Student: The target's only cysteine lies in a loop, within a largely hydrophobic site. What is this protein?

Tutor: An NAD(P)-binding domain-containing protein from Helicobacter pylori, or possibly one domain of it. Every structure and outcome we discuss is computed, and none is measured.

Student: The target sequence is MEILQFIGYGNMAQAILEGAHEILSKRFILEVTGRNPEKIAPFLQEKNIQAQIVPYKDAIDIHQKFVFLLFKPYNLKDFNYQGQAKSVLSALAGVGFEALSNAINSLHYLKCMPNIASKFAL

The starting design, a 69-residue helical minibinder, is EFTEEEEEIIEETLEELKEYVDFDKEEAKEEVKEDLKEVKKKLGGFIFPVILSALIKLIILNKYKIKPN

Modelled complex:
Amino acid sequence: MEILQFIGYGNMAQAILEGAHEILSKRFILEVTGRNPEKIAPFLQEKNIQAQIVPYKDAIDIHQKFVFLLFKPYNLKDFNYQGQAKSVLSALAGVGFEALSNAINSLHYLKCMPNIASKFAL
Amino acid sequence: EFTEEEEEIIEETLEELKEYVDFDKEEAKEEVKEDLKEVKKKLGGFIFPVILSALIKLIILNKYKIKPN
């Protein structure tokens, strides 16, 4: 079973987990990581969400994982990782593929910003 | 039940994913909509566009193998 790693545990990560953890857990092992990922523990317990809280010391291990970037765009410069992800899914507003490929190593990169919504917002 | 904006995002996202995976778009659309109805209900009847796009991508990338580059 593939690993889906949430890098970020704020409101967006919590909304996705609350709404979709049942469908996602059928397909992925769910991990949550970040600087203080234990902060999500009460939420996971309250909602009975089966996700692993995986802290790190020097670098986040992304090797062979589906990585979901959910932190604020300004934190991309402080992002430390090791390994090569299978796919990176970015929810980072205003961050293009070039910036992603410079910041994180992966086989594939996908952006989760619909073109239709961004088209009307411009 | 999906809004016009949600339908457009679903359509756009599946079309985008054809670059990465081989799948029948109409079959995939039906499957993701079934899963997304449950997600929408749990979230109180609304899914933010970025979340909707992300979930579609996760469902499809898990079900279908990514094309070799």
């Amino acid at each position: 079973m593939e690993i889906l790693q949430f890098i970020g545990y704020g409101n967006m990560a919590q909304a996705i987990l609350e709404g979709a953890h049942e469908i996602l857990s059928k397909r992925f092992i769910l991990e949550v990581t970040g600087r203080n990922p234990e902060k999500i523990a009460p939420f996971l317990q309250e909602k009975n969400i089966q996700a692993q809280i995986v802290p790190y010391k020097d670098a986040i291990d992304i090797h062979q994982k589906f990585v979901f970037l959910l932190f604020k765009p300004y934190n991309l410069k402080d992002f430390n990782y090791q390994g090569q992800a299978k796919s990176v899914l970015s929810a980072l507003a205003g961050v293009g593929f070039e910036a992603l490929s410079n910041a994180i190593n992966s086989l594939h990169y996908l952006k989760c910003m619909p073109n239709i919504a961004s088209k009307f917002a411009l | 039940e999906f809004t016009e904006e949600e339908e457009e995002i679903i359509e756009e996202t599946l079309e985008e994913l054809k670059e990465y995976v081989d799948f029948d778009k109409e079959e995939a659309k039906e499957e993701v909509k079934e899963d997304l109805k449950e997600v929408k209900k749990k979230l109180g009847g609304f899914i933010f566009p970025v979340i909707l796009s992300a979930l579609i991508k996760l469902i499809i990338l898990n079900k279908y193998k990514i094309k070799p580059n």

Consider Ile9Met, Lys42Ala and Lys57Arg in the binder. Ile9 touches target Pro114, Lys42 pairs with target Glu22, and Lys57 meets target Leu110 and hydrogen-bonds to the Lys111 backbone. Is the predicted association weaker or stronger?

Tutor: Weaker. Met9 finds no stable partner, Ala42 cannot form the salt bridge, and Arg57 rests on target Cys112 without the hydrogen bond. Any of these losses could contribute.

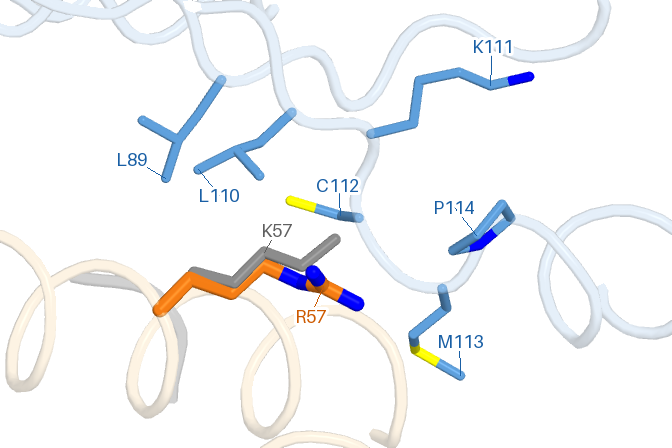
Lys57Arg near target Leu110, Lys111 and Cys112, with the old side chain gray, the new one orange and target residues blue. Only one of the repeated predictions is pictured each time, with dashes for its possible hydrogen bonds; the text counts only contacts that most of the models share.

Student: Glu12, in the binder's first helix, hydrogen-bonds to target Asn115. Ala54, in the third, touches target Phe68 and Cys112. Is the modelled effect of Glu12Trp with Ala54Phe on affinity positive, negative or null?

Tutor: Negative. Phe54 also reaches target Ile16 and Ala91, but binder Val50 and Ser53 leave Cys112, and Trp12 loses the hydrogen bonds. The ring at 54 may crowd its neighbors.

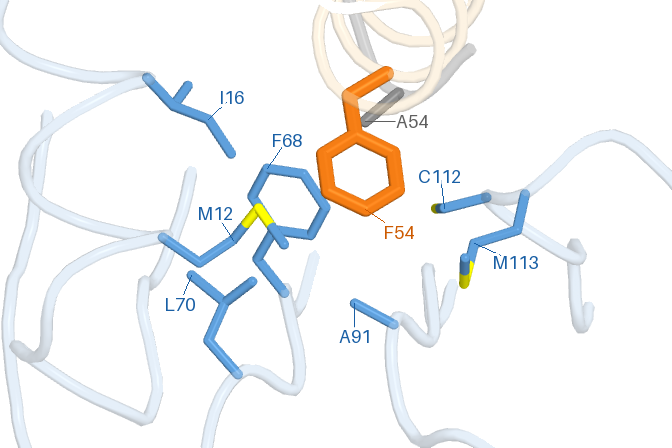
Ala54Phe among target Ile16, Phe68, Ala91 and Cys112.

Student: Is binding predicted to be lost with Glu12Ser, Val39Met and Pro49Val? Glu12 bonds to target Asn115, Val39 lies against target Gly19, Ala20 and Ile23, and Pro49 meets target Pro114.

Tutor: Yes, it declines. Ser12 makes no lasting contact, Met39 leaves Gly19, and Val49 only grazes target Ile116. A looser hold around Pro114 and Asn115 may be the cause.

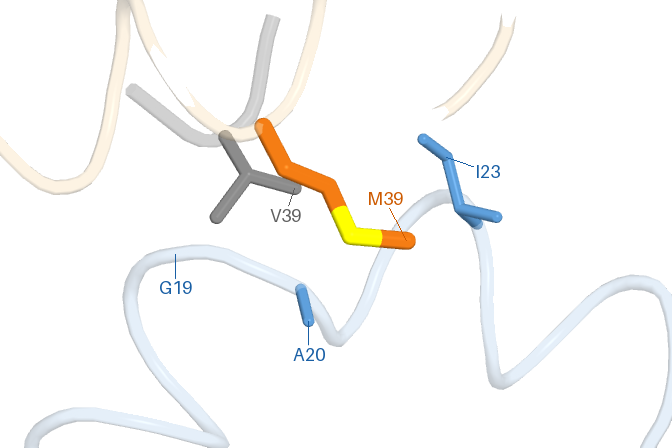
Val39Met beside target Gly19, Ala20 and Ile23.

Student: In the third helix, Ser53 touches target Cys112 and Pro114, while Asn62 touches target Phe28 and bonds to the Arg27 backbone. Do Ser53Asn and Asn62Ala weaken or strengthen the computed association?

Tutor: They strengthen it, and this variant becomes the baseline. Asn53 hydrogen-bonds to the backbone of target Met113, while Ala62 keeps only Phe28. The amide may anchor the helix, and alanine may let it sit closer, but their shares cannot be separated.

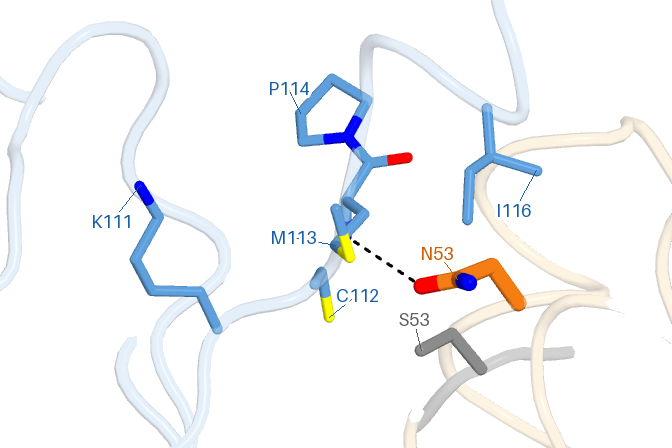
Ser53Asn beside target Cys112, Met113 and Pro114.

Student: What is the expected effect on affinity of Glu5Tyr, Glu16Met and Leu61Ala? Glu5 rests on target Phe120, Glu16 brushes target Lys111, and Leu61 lies against target Leu110.

Tutor: Strongly negative. Tyr5 stays on Phe120, Met16 has no regular partner, and Ala61 meets target Phe66 instead of Leu110. Shortening the leucine probably leaves hydrophobic surface uncovered, though the other edits may matter too.

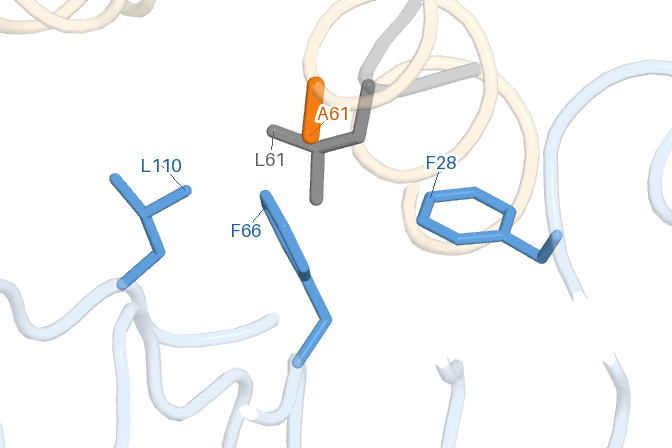
Leu61Ala near target Phe28, Phe66 and Leu110.

Student: Does predicted binding fall with Glu16Ser and Ile59Tyr? Glu16 only skims target Lys111, and Ile59 skims target Ile23.

Tutor: Yes, sharply. Ser16 loses its contact, Tyr59 still hardly reaches Ile23, and binder Lys42, Leu43 and Leu55 each lose a partner. The edited residues' contacts don't explain so large a drop. Both variants that replace binder Glu16 fare very poorly, so it may have an indirect role.

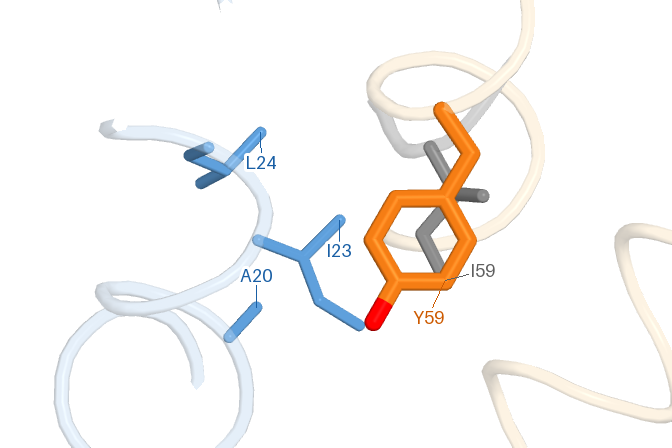
Ile59Tyr near target Ala20, Ile23 and Leu24.

Student: Take Asp35Thr, Ala54Val and Lys65Glu. Asp35 touches target Ile23, Ala54 now lightly brushes target Met12, Ile16, Phe68 and Cys112, and Lys65 has no steady partner. Is the modelled association weaker or stronger?

Tutor: Weaker. Val54 presses on Ile16 and Phe68, Thr35 mostly leaves Ile23, and Glu65 stays free. As with phenylalanine, extra bulk at 54 may disturb the fit.

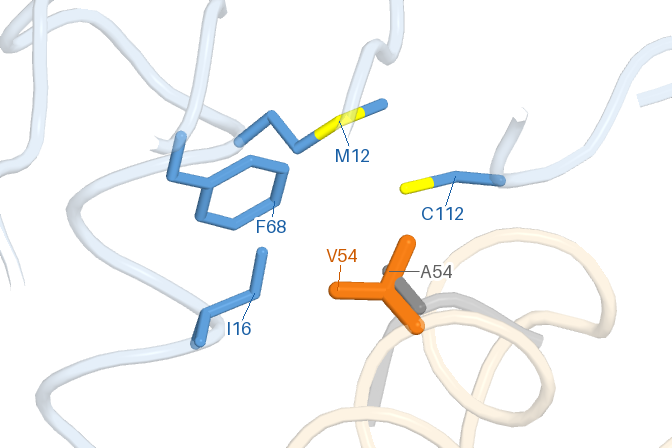
Ala54Val among target Met12, Ile16, Phe68 and Cys112.

Student: Tyr20 sits on target Leu110, Val39 on target Gly19 and Ala20, and Lys57 on target Leu89, bonding to the Lys111 backbone. How do Tyr20Phe, Val39Thr and Lys57Arg affect computed affinity?

Tutor: Negatively. Phe20 and Arg57 keep those contacts, while Thr39 leaves Ala20 and hydrogen-bonds to the Gly19 backbone. That patch may prefer a nonpolar partner, although arginine at 57 appears in an earlier setback too.

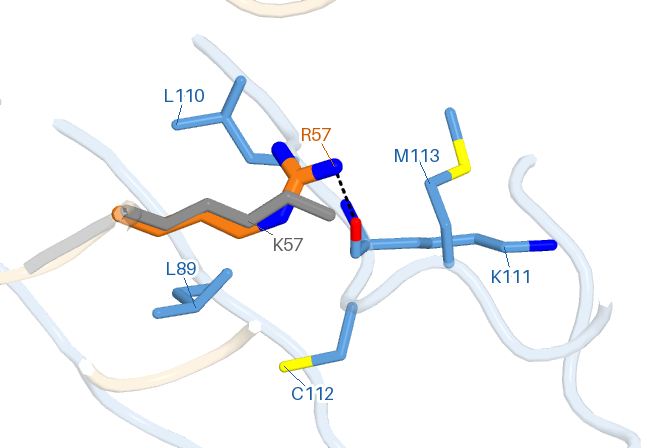
Lys57Arg beside target Leu89, Leu110 and Lys111.

Student: Is binding expected to suffer with Glu31Asp, Phe48Lys and Ala62Asn? The first two positions have no stable target contact, and Ala62 touches target Phe28.

Tutor: Yes, it declines. Asp31 and Lys48 remain unengaged. Asn62 regains its backbone bond to target Arg27, but binder Leu43 and Leu55 lose target Glu18 and Ile16, respectively. This fits a preference for a small residue at 62, without proving it.

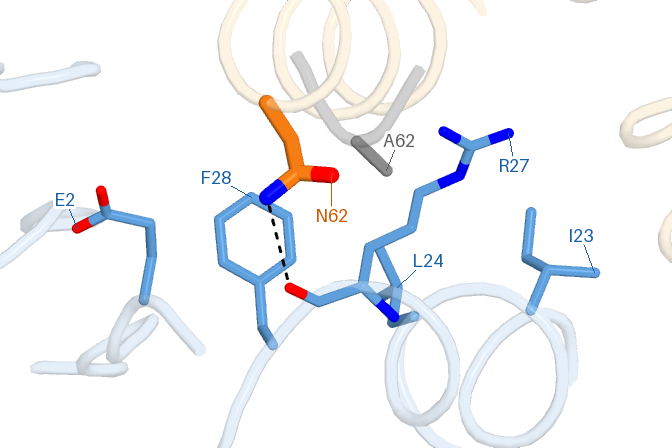
Ala62Asn beside target Arg27 and Phe28.

Student: Tyr20 lies against target Leu110, and Leu55 against target Ile16. Do Tyr20Asp and Leu55Val weaken or strengthen the predicted association?

Tutor: They strengthen it, giving a new baseline. Asp20 hydrogen-bonds to target His108, and Val55 touches both Ile16 and Ala20. The shorter valine may nest better against that target helix, though the aspartate could equally be responsible.

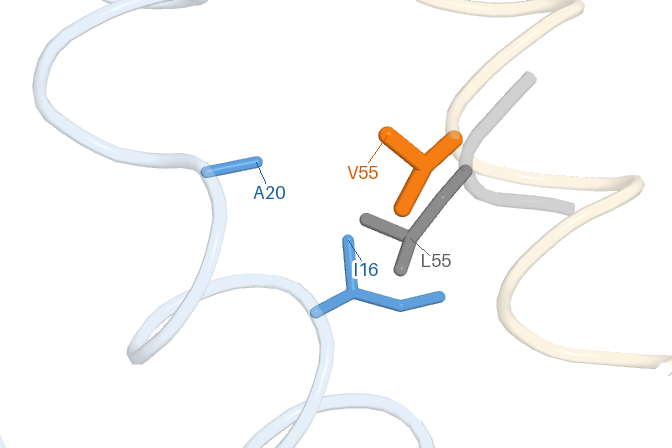
Leu55Val against target Ile16 and Ala20.

Student: Lys57 still contacts target Leu89 and the Lys111 backbone, and Lys63 grazes target Arg27. Is the modelled effect of Lys57Asn with Lys63Glu on affinity positive, negative or null?

Tutor: Negative. Glu63 forms a salt bridge with Arg27, but Asn57 keeps only Leu89. Asparagine is probably too short for the backbone bond, and an exposed charge pair may not compensate.

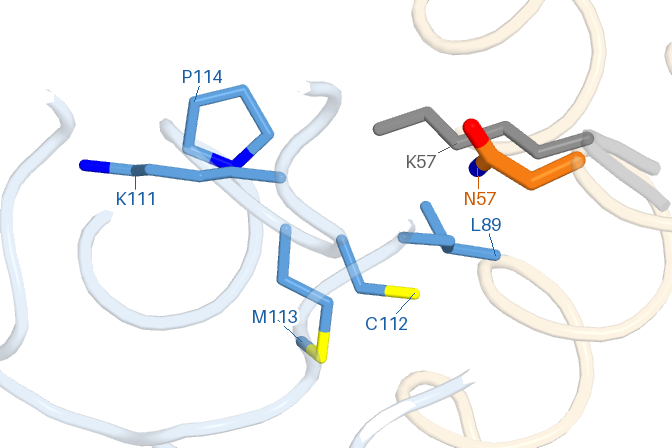
Lys57Asn near target Leu89, Lys111 and Cys112.

Student: Is predicted binding lost with Val50Ile, Ala62Gly and Ile66Phe? Val50 touches target Met113, Ala62 touches target Arg27 and Phe28, and Ile66, in the binder's tail, touches target His108.

Tutor: No, it's gained, and all three enter the baseline. Ile50 reaches target Met12 and Phe120, Gly62 only brushes its neighbors, and binder Phe66 spreads over target Ser87, His108 and Leu110. Broader nonpolar coverage is a plausible reason.

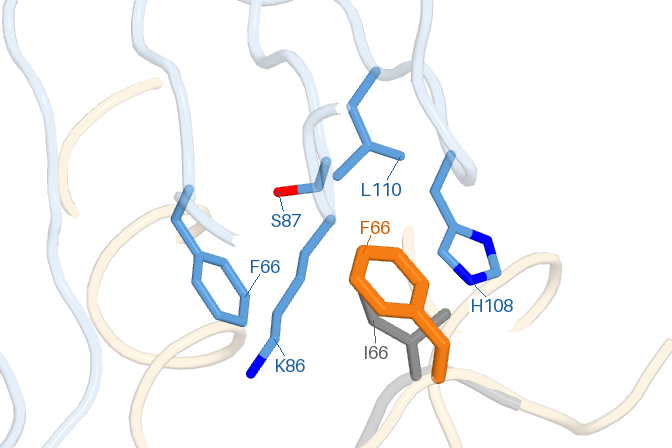
Ile66Phe beside target Ser87, His108 and Leu110.

Student: Consider Phe48Asp, Ile50Ala and Lys57Tyr. Phe48 has no steady partner, Ile50 meets target Met12 and Phe120, and Lys57 holds target Leu89 and the Lys111 backbone. Does the computed association weaken or strengthen?

Tutor: It does neither appreciably, so the baseline stands. Asp48 stays free and Ala50 only skims Met12. Tyr57 keeps the backbone bond and covers target Leu89, Leu110, Lys111 and Cys112, perhaps offsetting the packing lost at 50.

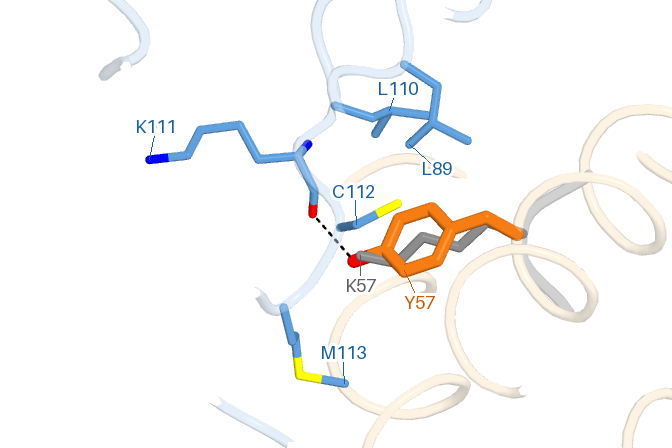
Lys57Tyr against target Leu89, Leu110, Lys111 and Cys112.

Student: Asp20 now rests on target Leu110, and binder Phe66 on target Ser87, His108 and Leu110. What is the expected effect of Asp20Asn and Phe66Leu on affinity?

Tutor: Essentially null, and neither is kept. Asn20 stays on Leu110, while Leu66 meets target Phe66, Lys86 and His108. Neither the charge at 20 nor the ring at 66 seems essential.

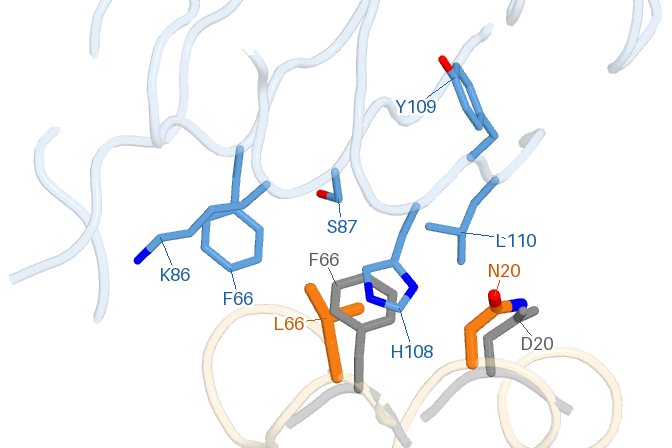
Phe66Leu and Asp20Asn near target Phe66, Lys86, His108 and Leu110.

Student: Lys63 lies against target Arg27, two positive charges together, and binder Phe66 covers the patch around target His108. Is modelled binding lost with Lys63Met and Phe66Trp?

Tutor: No, it's roughly preserved, and the baseline is unchanged. Met63 touches Arg27 without the repulsion, and Trp66 has the same partners as phenylalanine. Binder Ile50 and Ala54 lose target Phe120 and Cys112, respectively, which may cancel any benefit.

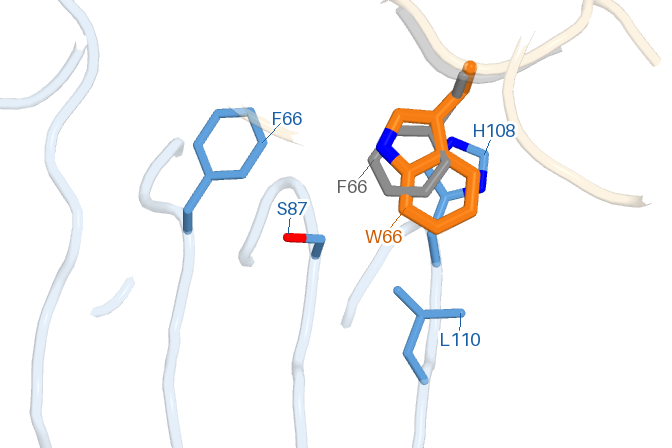
Phe66Trp beside target Ser87, His108 and Leu110.

Student: Ile50 contacts target Met12 and Phe120, and Ile59 contacts target Ile23. Do Ile50Val and Ile59Ala weaken or strengthen the predicted association?

Tutor: Neither to any clear extent, so they are not carried forward. Val50 grazes target Met12 and Met113, Ala59 grazes target Leu24, and binder Val39 picks up Ile23. This suggests that Ile50 contributes little to the earlier gain.

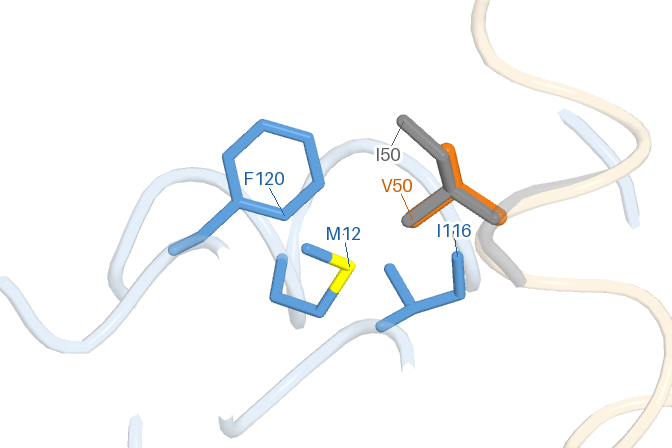
Ile50Val near target Met12, Ile116 and Phe120.

Student: Which design is best overall?

Tutor: The current baseline, which differs from the start by Tyr20Asp, Val50Ile, Ser53Asn, Leu55Val, Asn62Gly and Ile66Phe. It is predicted to bind far better, with a confidently modelled interface. Its sequence is EFTEEEEEIIEETLEELKEDVDFDKEEAKEEVKEDLKEVKKKLGGFIFPIILNAVIKLIILGKYKFKPN

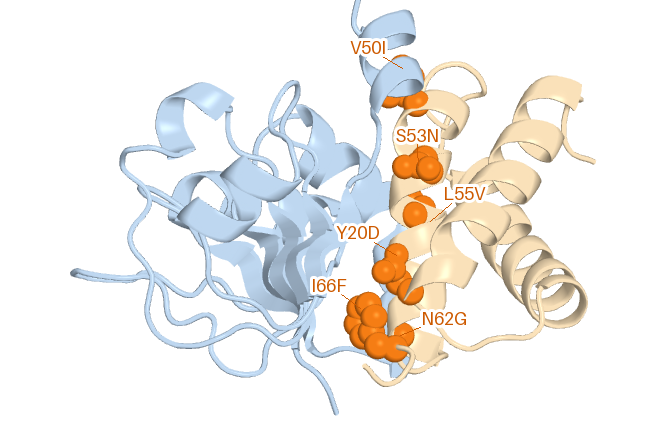
The whole final complex, with the target pale blue, the binder pale orange and side chains that differ from the start as orange spheres.

Student: So what does this target want from a binder?

Tutor: The predictions favor a closely fitting third helix, though every variant combines edits, so single preferences are inferences. Its hydrophobic face places Ile51 on target Met12 and Ile16, Leu58 among target Leu4, Leu24, Phe68 and Leu89, and Leu61 on target Phe66 and Leu110. Binder positions 51 and 58 are never varied.

Small side chains suit binder positions 54, 55 and 62: alanine, valine, and glycine or alanine, respectively. Hydrogen bonds to the target backbone on either side of Cys112 come from Asn53 and Lys57, with tyrosine a possible substitute at 57. In the second helix, nonpolar Val39 covers target Gly19 and Ala20, and Lys42 pairs with target Glu22. Binder position 66 accepts phenylalanine, leucine or tryptophan, position 20 accepts aspartate or asparagine, and position 50 tolerates smaller nonpolar residues.

The predictions argue against enlarging binder Ala54, putting arginine or asparagine at 57, or restoring asparagine at 62. They call for most caution with replacing Glu16, trimming Leu61 or placing tyrosine at 59, since these edits appear in the largest predicted losses.